User: The target is a putative pre-16S rRNA nuclease from Ichthyocystis, possibly just one domain of it, and the binder is a 66-residue minibinder.

Target sequence: MFMLDLPKINTMIGIDCGLKRTGVCLGNALTKTTSPLTTIRHTDKNRFLDQLDCLIKIWQPQLIVVGCPSSNTRMADHCRSIAVDIEMRCKIKCLIHEEDLSSWEAESYLKQRIKINKNNKFIVDMVSAQIILQSFINEHLG

Starting binder: MTYQEKYLFMIDNLLNPDKITKEDLEIMKEAYKENKESPYAIQLSPEQIEFIEEFMADAEKRLANQ

Modelled complex:
Amino acid sequence: MFMLDLPKINTMIGIDCGLKRTGVCLGNALTKTTSPLTTIRHTDKNRFLDQLDCLIKIWQPQLIVVGCPSSNTRMADHCRSIAVDIEMRCKIKCLIHEEDLSSWEAESYLKQRIKINKNNKFIVDMVSAQIILQSFINEHLG
Amino acid sequence: MTYQEKYLFMIDNLLNPDKITKEDLEIMKEAYKENKESPYAIQLSPEQIEFIEEFMADAEKRLANQ
């Protein structure tokens, strides 16, 4: 399914949507690698979409992968709503990828490298998005 | 290095603090400066700015003691 468009998709963005913060990572479909990018803090949906649109202009992704927890229906509804809004406002294809434990994996990975505290927790969000996008890449690209 | 390459390099080094060389730190400083001076760059929150600046200052002190 997604393999039909694989040669046309080089750059992807993965996001881990929270209510107040969204972790963002970059992905390369050709090399099948991911890089943490930033964390968007947002007070409302319009500010989030404006900041995301700026990232789209800079990094020119062809696809956005939105992480969606299968075990939390309220958060899952939020993620689906965000994906619809991104497609409508930013004119870019969004896919939902189900992933439940990315924040726990991000913290586990990071504690081996840095001391996590309130001042650098935004890094956890970025790595969580990276785990989501890497999972998508591994499952669908190869 | 392009702006995009320097920015990603900076973020990656925030995850790997013990491996940073003097040359790496100079690239990080360039990325940070270019990002701050560009109206089209990634917007950093106050907490992100504080963390990155402290990270680079600590790295500079560590490297100067070698």

What does the site look like?

Model: A strand carrying target P36, L37, T38, T39 and R41 runs between two largely hydrophobic patches. One includes L55, I58 and W59, and the other F122, I123 and M126, with the polar N120 nearby. The binder meets this surface through its first and third helices and its loops. All structures and outcomes here are computed predictions, untested by experiment. Each design is compared with the template, the best binder so far.

User: What does Y to M at binder position 7 do?

Model: The modelled interaction gets far weaker. Y7, in the first helix, lies against target L37 and hydrogen bonds to its backbone. With methionine, the binder can no longer be placed reliably. Methionine has neither ring nor hydroxyl, so the combination of packing and a polar anchor probably matters here.

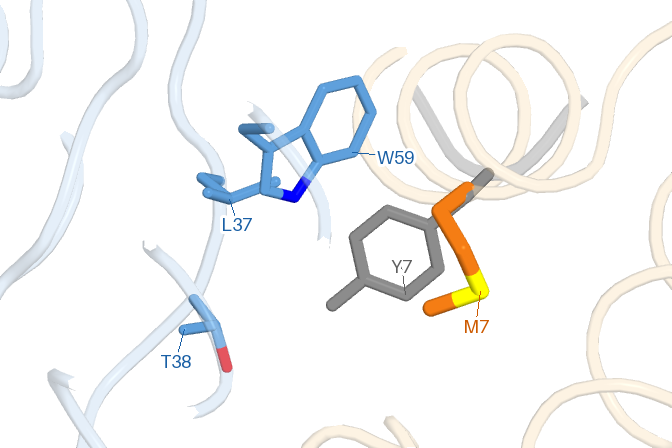
Y to M at binder position 7 near target L37, T38 and W59, with the old side chain gray, the new one orange and target residues blue. Throughout, dashed lines are the polar contacts of just the one model drawn; the description keeps to bonds found in a majority of the models.

User: And N to K at position 16?

Model: Predicted affinity is essentially unchanged. Binder N16, in a loop, only grazes target R113, and lysine finds no lasting partner. There seems to be little to lose, and the template stays.

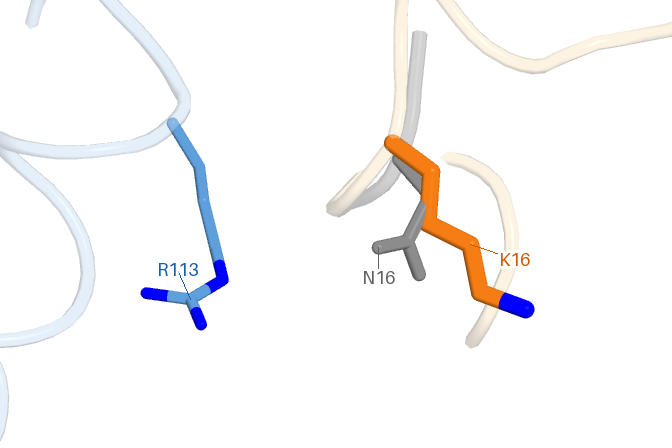
N to K at binder position 16, beside target R113.

User: What about Q to Y at position 48 with F to N at position 51?

Model: The calculation strongly disfavors this design. Both positions are in the third helix. Tyrosine at 48 keeps glutamine's contact with target F122 but loses its hydrogen bond to the T39 backbone. Binder F51 covers target N120, F122 and I123, whereas asparagine reaches only F122. Binder I11 also loses target M126. Reduced hydrophobic cover is a plausible cause, though the two substitutions cannot be separated.

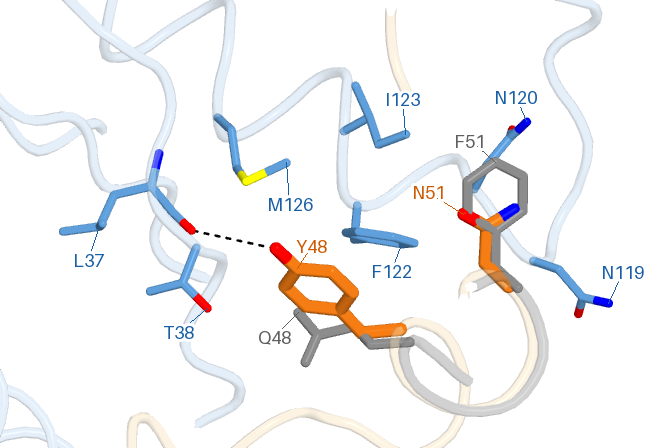
Q to Y at binder position 48 and F to N at 51, with target residues including T38, N120, F122 and I123.

User: How does Q to H at position 4 fare?

Model: It scores below the template. Q4, in the first helix, rests on target W59 and hydrogen bonds to the I58 backbone. Histidine touches both residues without that bond, and binder I42 loses target L37. A flexible amide may fit this spot better than a rigid ring.

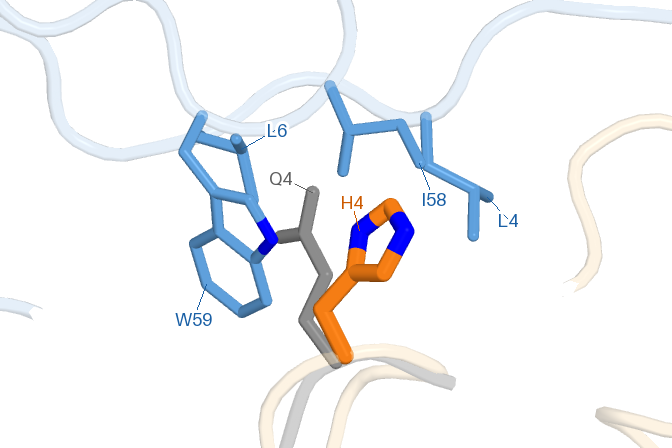
Q to H at binder position 4, with target L4, L6, I58 and W59.

User: What happens with Q to L at position 4 and L to G at position 8?

Model: Predicted affinity falls sharply, and no dependable bound arrangement emerges. In the template, both first-helix residues lean on target W59. Leucine cannot make glutamine's hydrogen bond, while glycine removes a hydrophobic side chain and tends to destabilize helices. Either could contribute.

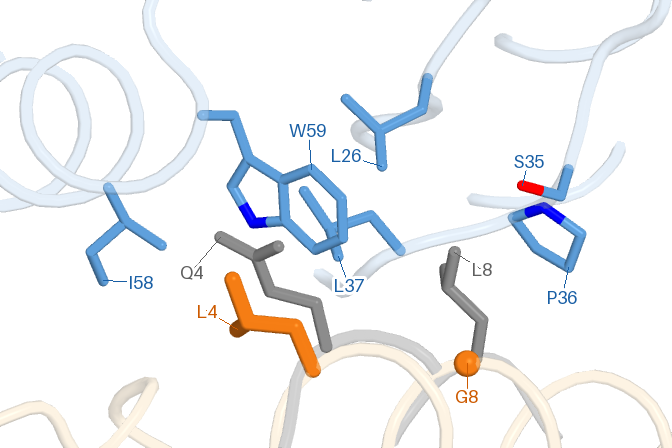
Q to L at binder position 4 and L to G at 8, with target residues including L26, L37, I58 and W59.

User: And E to D at position 47 with F to Q at position 51?

Model: This design is less likely to bind, by the model. In the third helix, aspartate keeps the salt bridge to target R41 but loses glutamate's packing against it. Glutamine at 51 still meets target N120 and F122, but not I123. Both designs with an amide at 51 thus lose I123, which hints that a ring suits the position, although each carries a second substitution.

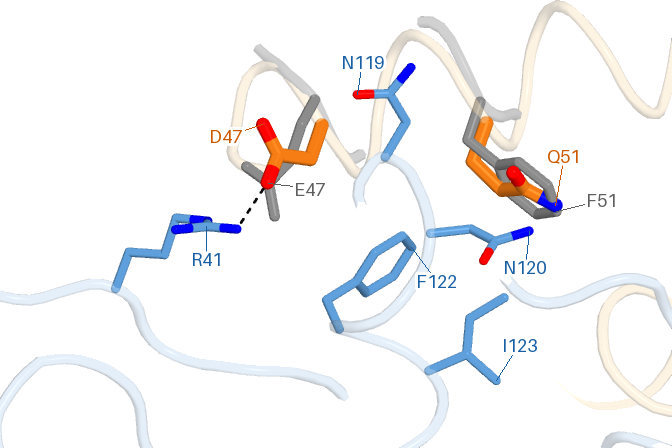
E to D at binder position 47 and F to Q at 51, with target residues including R41, N120, F122 and I123.

User: What does Y to M at position 40 change?

Model: The design scores level with the template and is not adopted. This binder loop residue skims target I58 as tyrosine, and K57 and I58 as methionine. Such marginal contact probably asks little of the side chain.

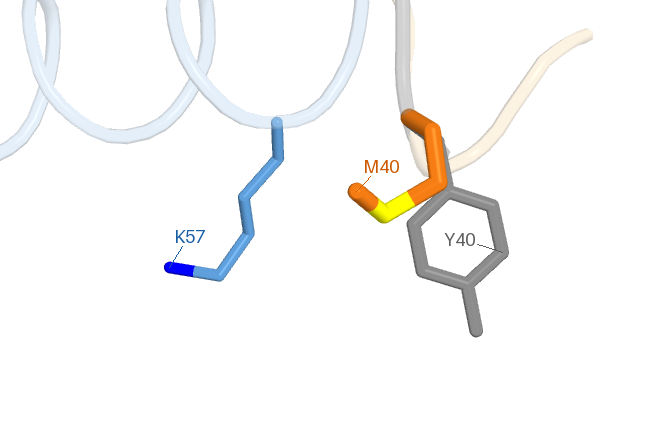
Y to M at binder position 40, near target K57.

User: How about Q to M at position 4 with S to T at position 45?

Model: The modelled interaction gets weaker. Methionine lies against target I58 and W59 but cannot donate the backbone hydrogen bond. Threonine, in a binder loop, presses on target R41, which serine only brushes. The resemblance to the histidine design points toward position 4, but threonine's share is unknown.

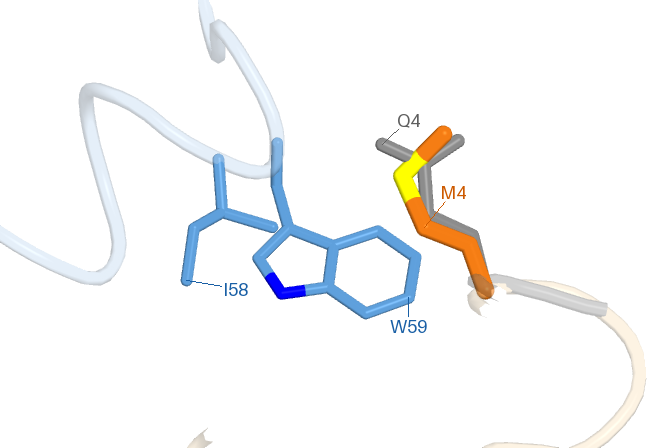
Q to M at binder position 4, with target I58 and W59.

User: What about F to Y at position 51?

Model: Predicted affinity rises, and this design becomes the template. Tyrosine keeps the ring contacts with target N120, F122 and I123 and adds a hydrogen bond to N120. A ring with a polar tip seems well matched to a hydrophobic patch with an amide at its edge. Meanwhile, binder Q4 loses its bond to the target I58 backbone, so that bond alone may not explain the preference for glutamine.

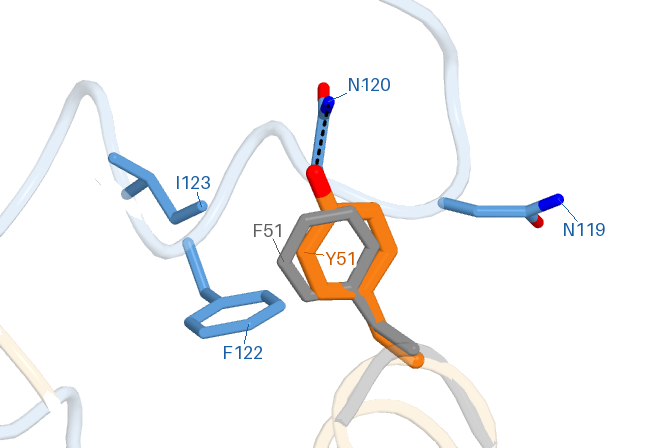
F to Y at binder position 51, with target N119, N120, F122 and I123.

User: And Y to A at position 3 with A to Y at position 41?

Model: The calculation has no real preference, so the template stands. Alanine at 3, in the first helix, gives up a faint contact with target I58, while loop position 41 only grazes I58 with either side chain. Binder Q4 gains contact with I58. Both substituted positions appear peripheral.

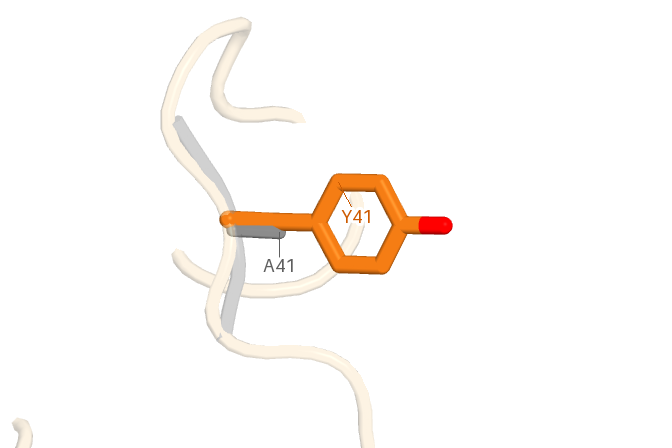
A to Y at binder position 41, with no target residue close enough to draw.

User: What comes of Q to T at position 48 with Y to W at position 51?

Model: The pair is disfavored by the calculation. Threonine keeps target F122 but loses the T39 backbone bond. Tryptophan covers F122 and I123 but loses N120 altogether. Elsewhere, binder Q4 regains its bond to target I58, binder N16 bonds to target Y109, and binder E47 meets target F122. These gains apparently do not offset the losses, which cannot be weighed separately here.

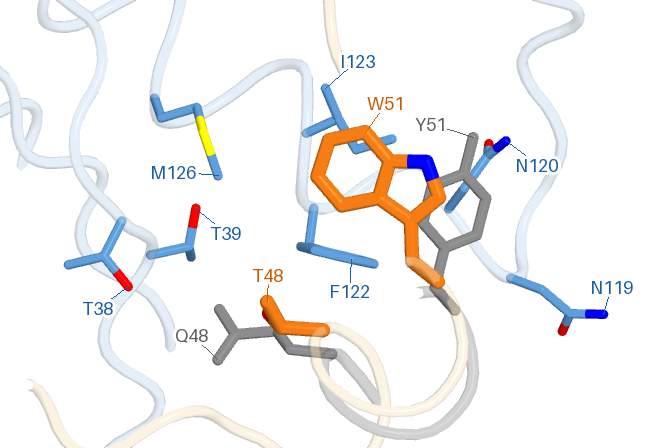
Q to T at binder position 48 and Y to W at 51, with target residues including T39, N120, F122 and I123.

User: What about L to V at position 15 with I to V at position 42?

Model: The modelled interaction gets stronger, and both valines join Y51 in the new template. In the first helix, V15 keeps target P36 and V127 but lets go of I123. In the loop, V42 keeps target T38, L55 and W59 but releases L37. Binder N16 gains a hydrogen bond to target Y109. Smaller hydrophobic side chains might let the binder settle better, but the contacts do not establish this, and neither valine can be credited alone.

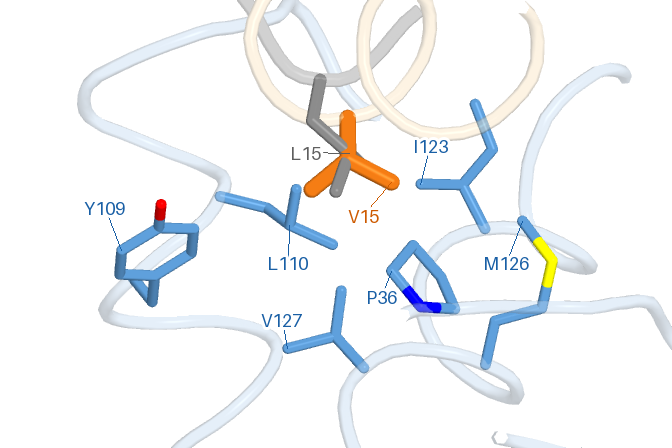
L to V at binder position 15, with target residues including P36, Y109, I123 and V127.

User: And N to S at position 13 with E to D at position 47?

Model: Predicted affinity holds steady, and neither is carried forward. Position 13, in the first helix, has no persistent target contact either way. Aspartate preserves the salt bridge with target R41, so charge seems to matter more than length. This suggests that glutamine at 51 is the main problem in the earlier aspartate design, although the template differs.

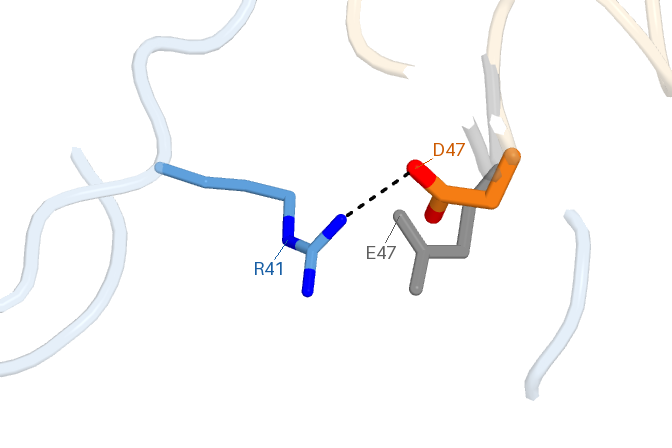
E to D at binder position 47, beside target R41.

User: How does Q to L at position 48 do?

Model: It scores about the same as the template, which keeps glutamine. Leucine retains target F122 without the T39 backbone bond. Binder Y3 and Q4 gain target I58, V15 trades target V127 for I123, and I11 and V42 lose target M126 and T38, respectively. The bond appears dispensable here, which shifts suspicion toward position 51 in the earlier designs changing both 48 and 51.

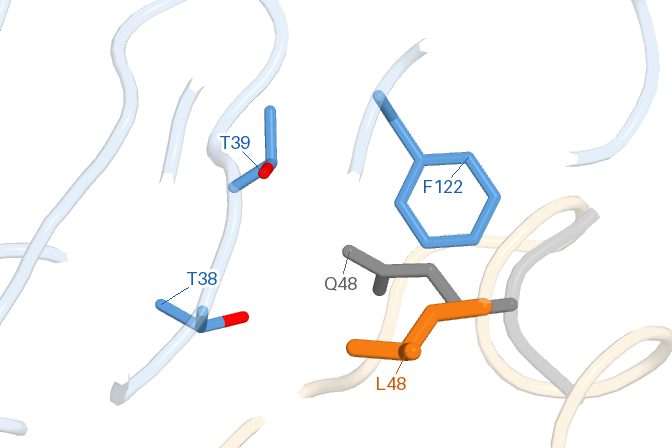
Q to L at binder position 48, with target T38, T39 and F122.

User: What does N to Q at position 16 do?

Model: The modelled interaction is no stronger or weaker, so asparagine stays. Both amides hydrogen bond to target Y109, and the binder loop seems to accommodate the extra length.

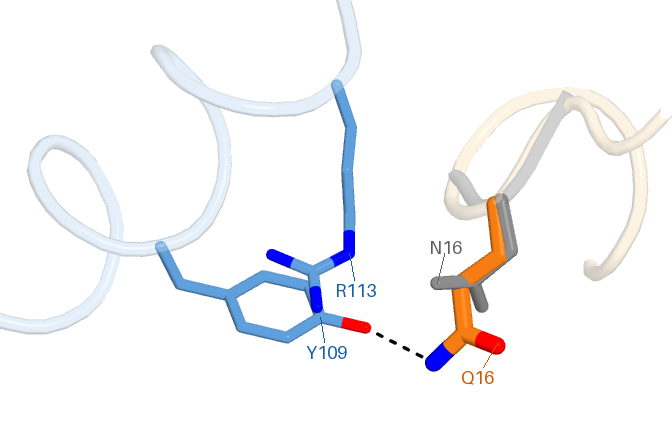
N to Q at binder position 16, with target Y109 and R113.

User: And Y to P at position 40 with A to P at position 41?

Model: By the model, binding is about as likely as before, and the template is retained. P40 loses tyrosine's light touch on target I58, while P41 skims target C54 and I58. Binder Q4 gains target I58, and binder Q43 meets target Q51. This loop evidently tolerates proline's restricted backbone.

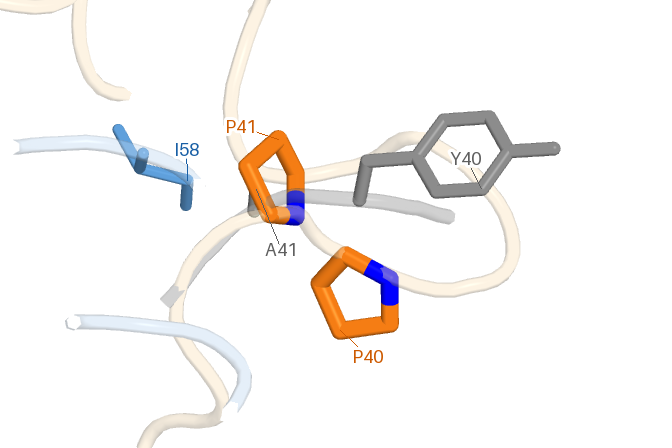
Y to P at binder position 40 and A to P at 41 near target I58, with the old binder laid onto the new pose.

User: What about S to G at position 38?

Model: The calculation is indifferent, and serine stays. Neither residue in this binder loop makes a stable target contact. Binder Q43 picks up target Q51, without evident benefit.

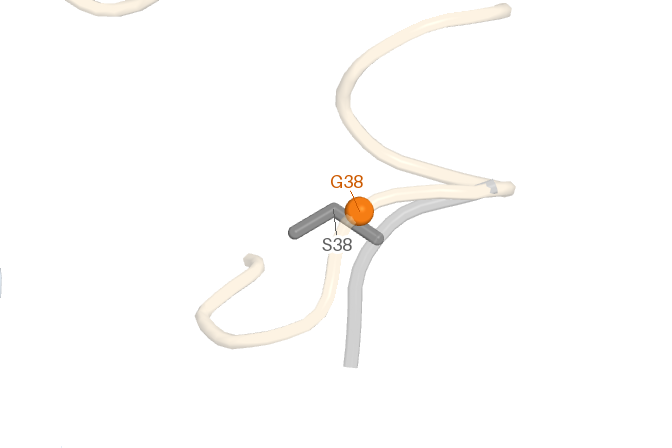
S to G at binder position 38, with no target residue close enough to draw.

User: And S to A at position 45 with E to D at position 47?

Model: Predicted affinity hardly moves, leaving the template in place. Alanine in the loop brushes target R41 as serine does, and aspartate again holds the salt bridge. Binder Q4 gains target I58, while binder Y7 loses target W59. The serine hydroxyl seems unnecessary.

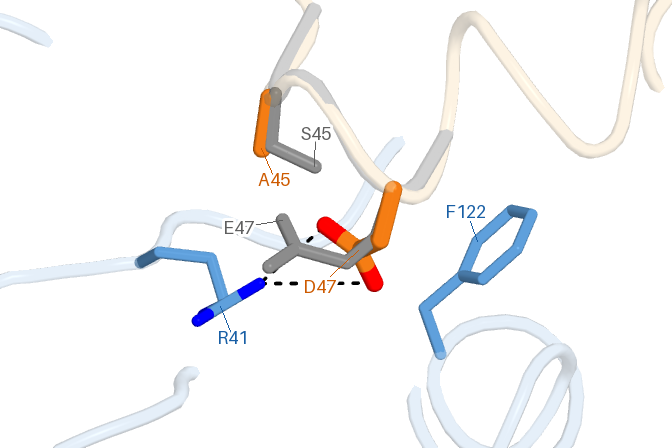
S to A at binder position 45 and E to D at 47, with target R41 and F122.

User: Which design is best overall, and what does this target want?

Model: The best carries F to Y at position 51, L to V at position 15 and I to V at position 42. It scores far above the starting binder, with a confidently predicted interface.

Final binder: MTYQEKYLFMIDNLVNPDKITKEDLEIMKEAYKENKESPYAVQLSPEQIEYIEEFMADAEKRLANQ

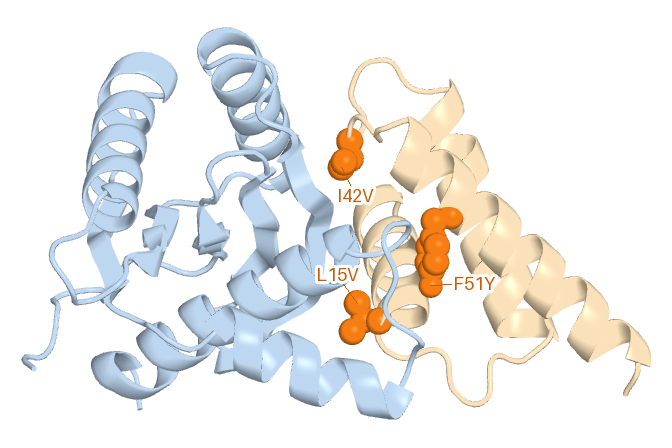
The whole final complex, with the target pale blue, the binder pale orange and side chains that differ from the start as orange spheres.

The predictions favor tyrosine at binder position 7, against target L37 and W59 and bonded to the L37 backbone. They also favor tyrosine at 51, across target N120, F122 and I123, although its hydrogen bond to N120 is absent from the final model. Glutamine is preferred at 4, beside target W59, and valines work as a pair at 15 and 42, against target P36 and V127 and against T38, L55 and W59, respectively. Binder L8, I11 and P17 add hydrophobic contacts with target L26, M126 and I114, though none is varied alone.

Either acidic residue serves at 47, opposite target R41. Glutamine or leucine fits at 48, against target F122, and either amide at 16 reaches target Y109. Binder positions 3, 13, 38, 40 and 41 appear permissive. The predictions argue against methionine at 7 and histidine at 4. With less certainty, since these come in pairs, they also discourage hydrophobic replacements at 4, glycine at 8, and amides or tryptophan at 51.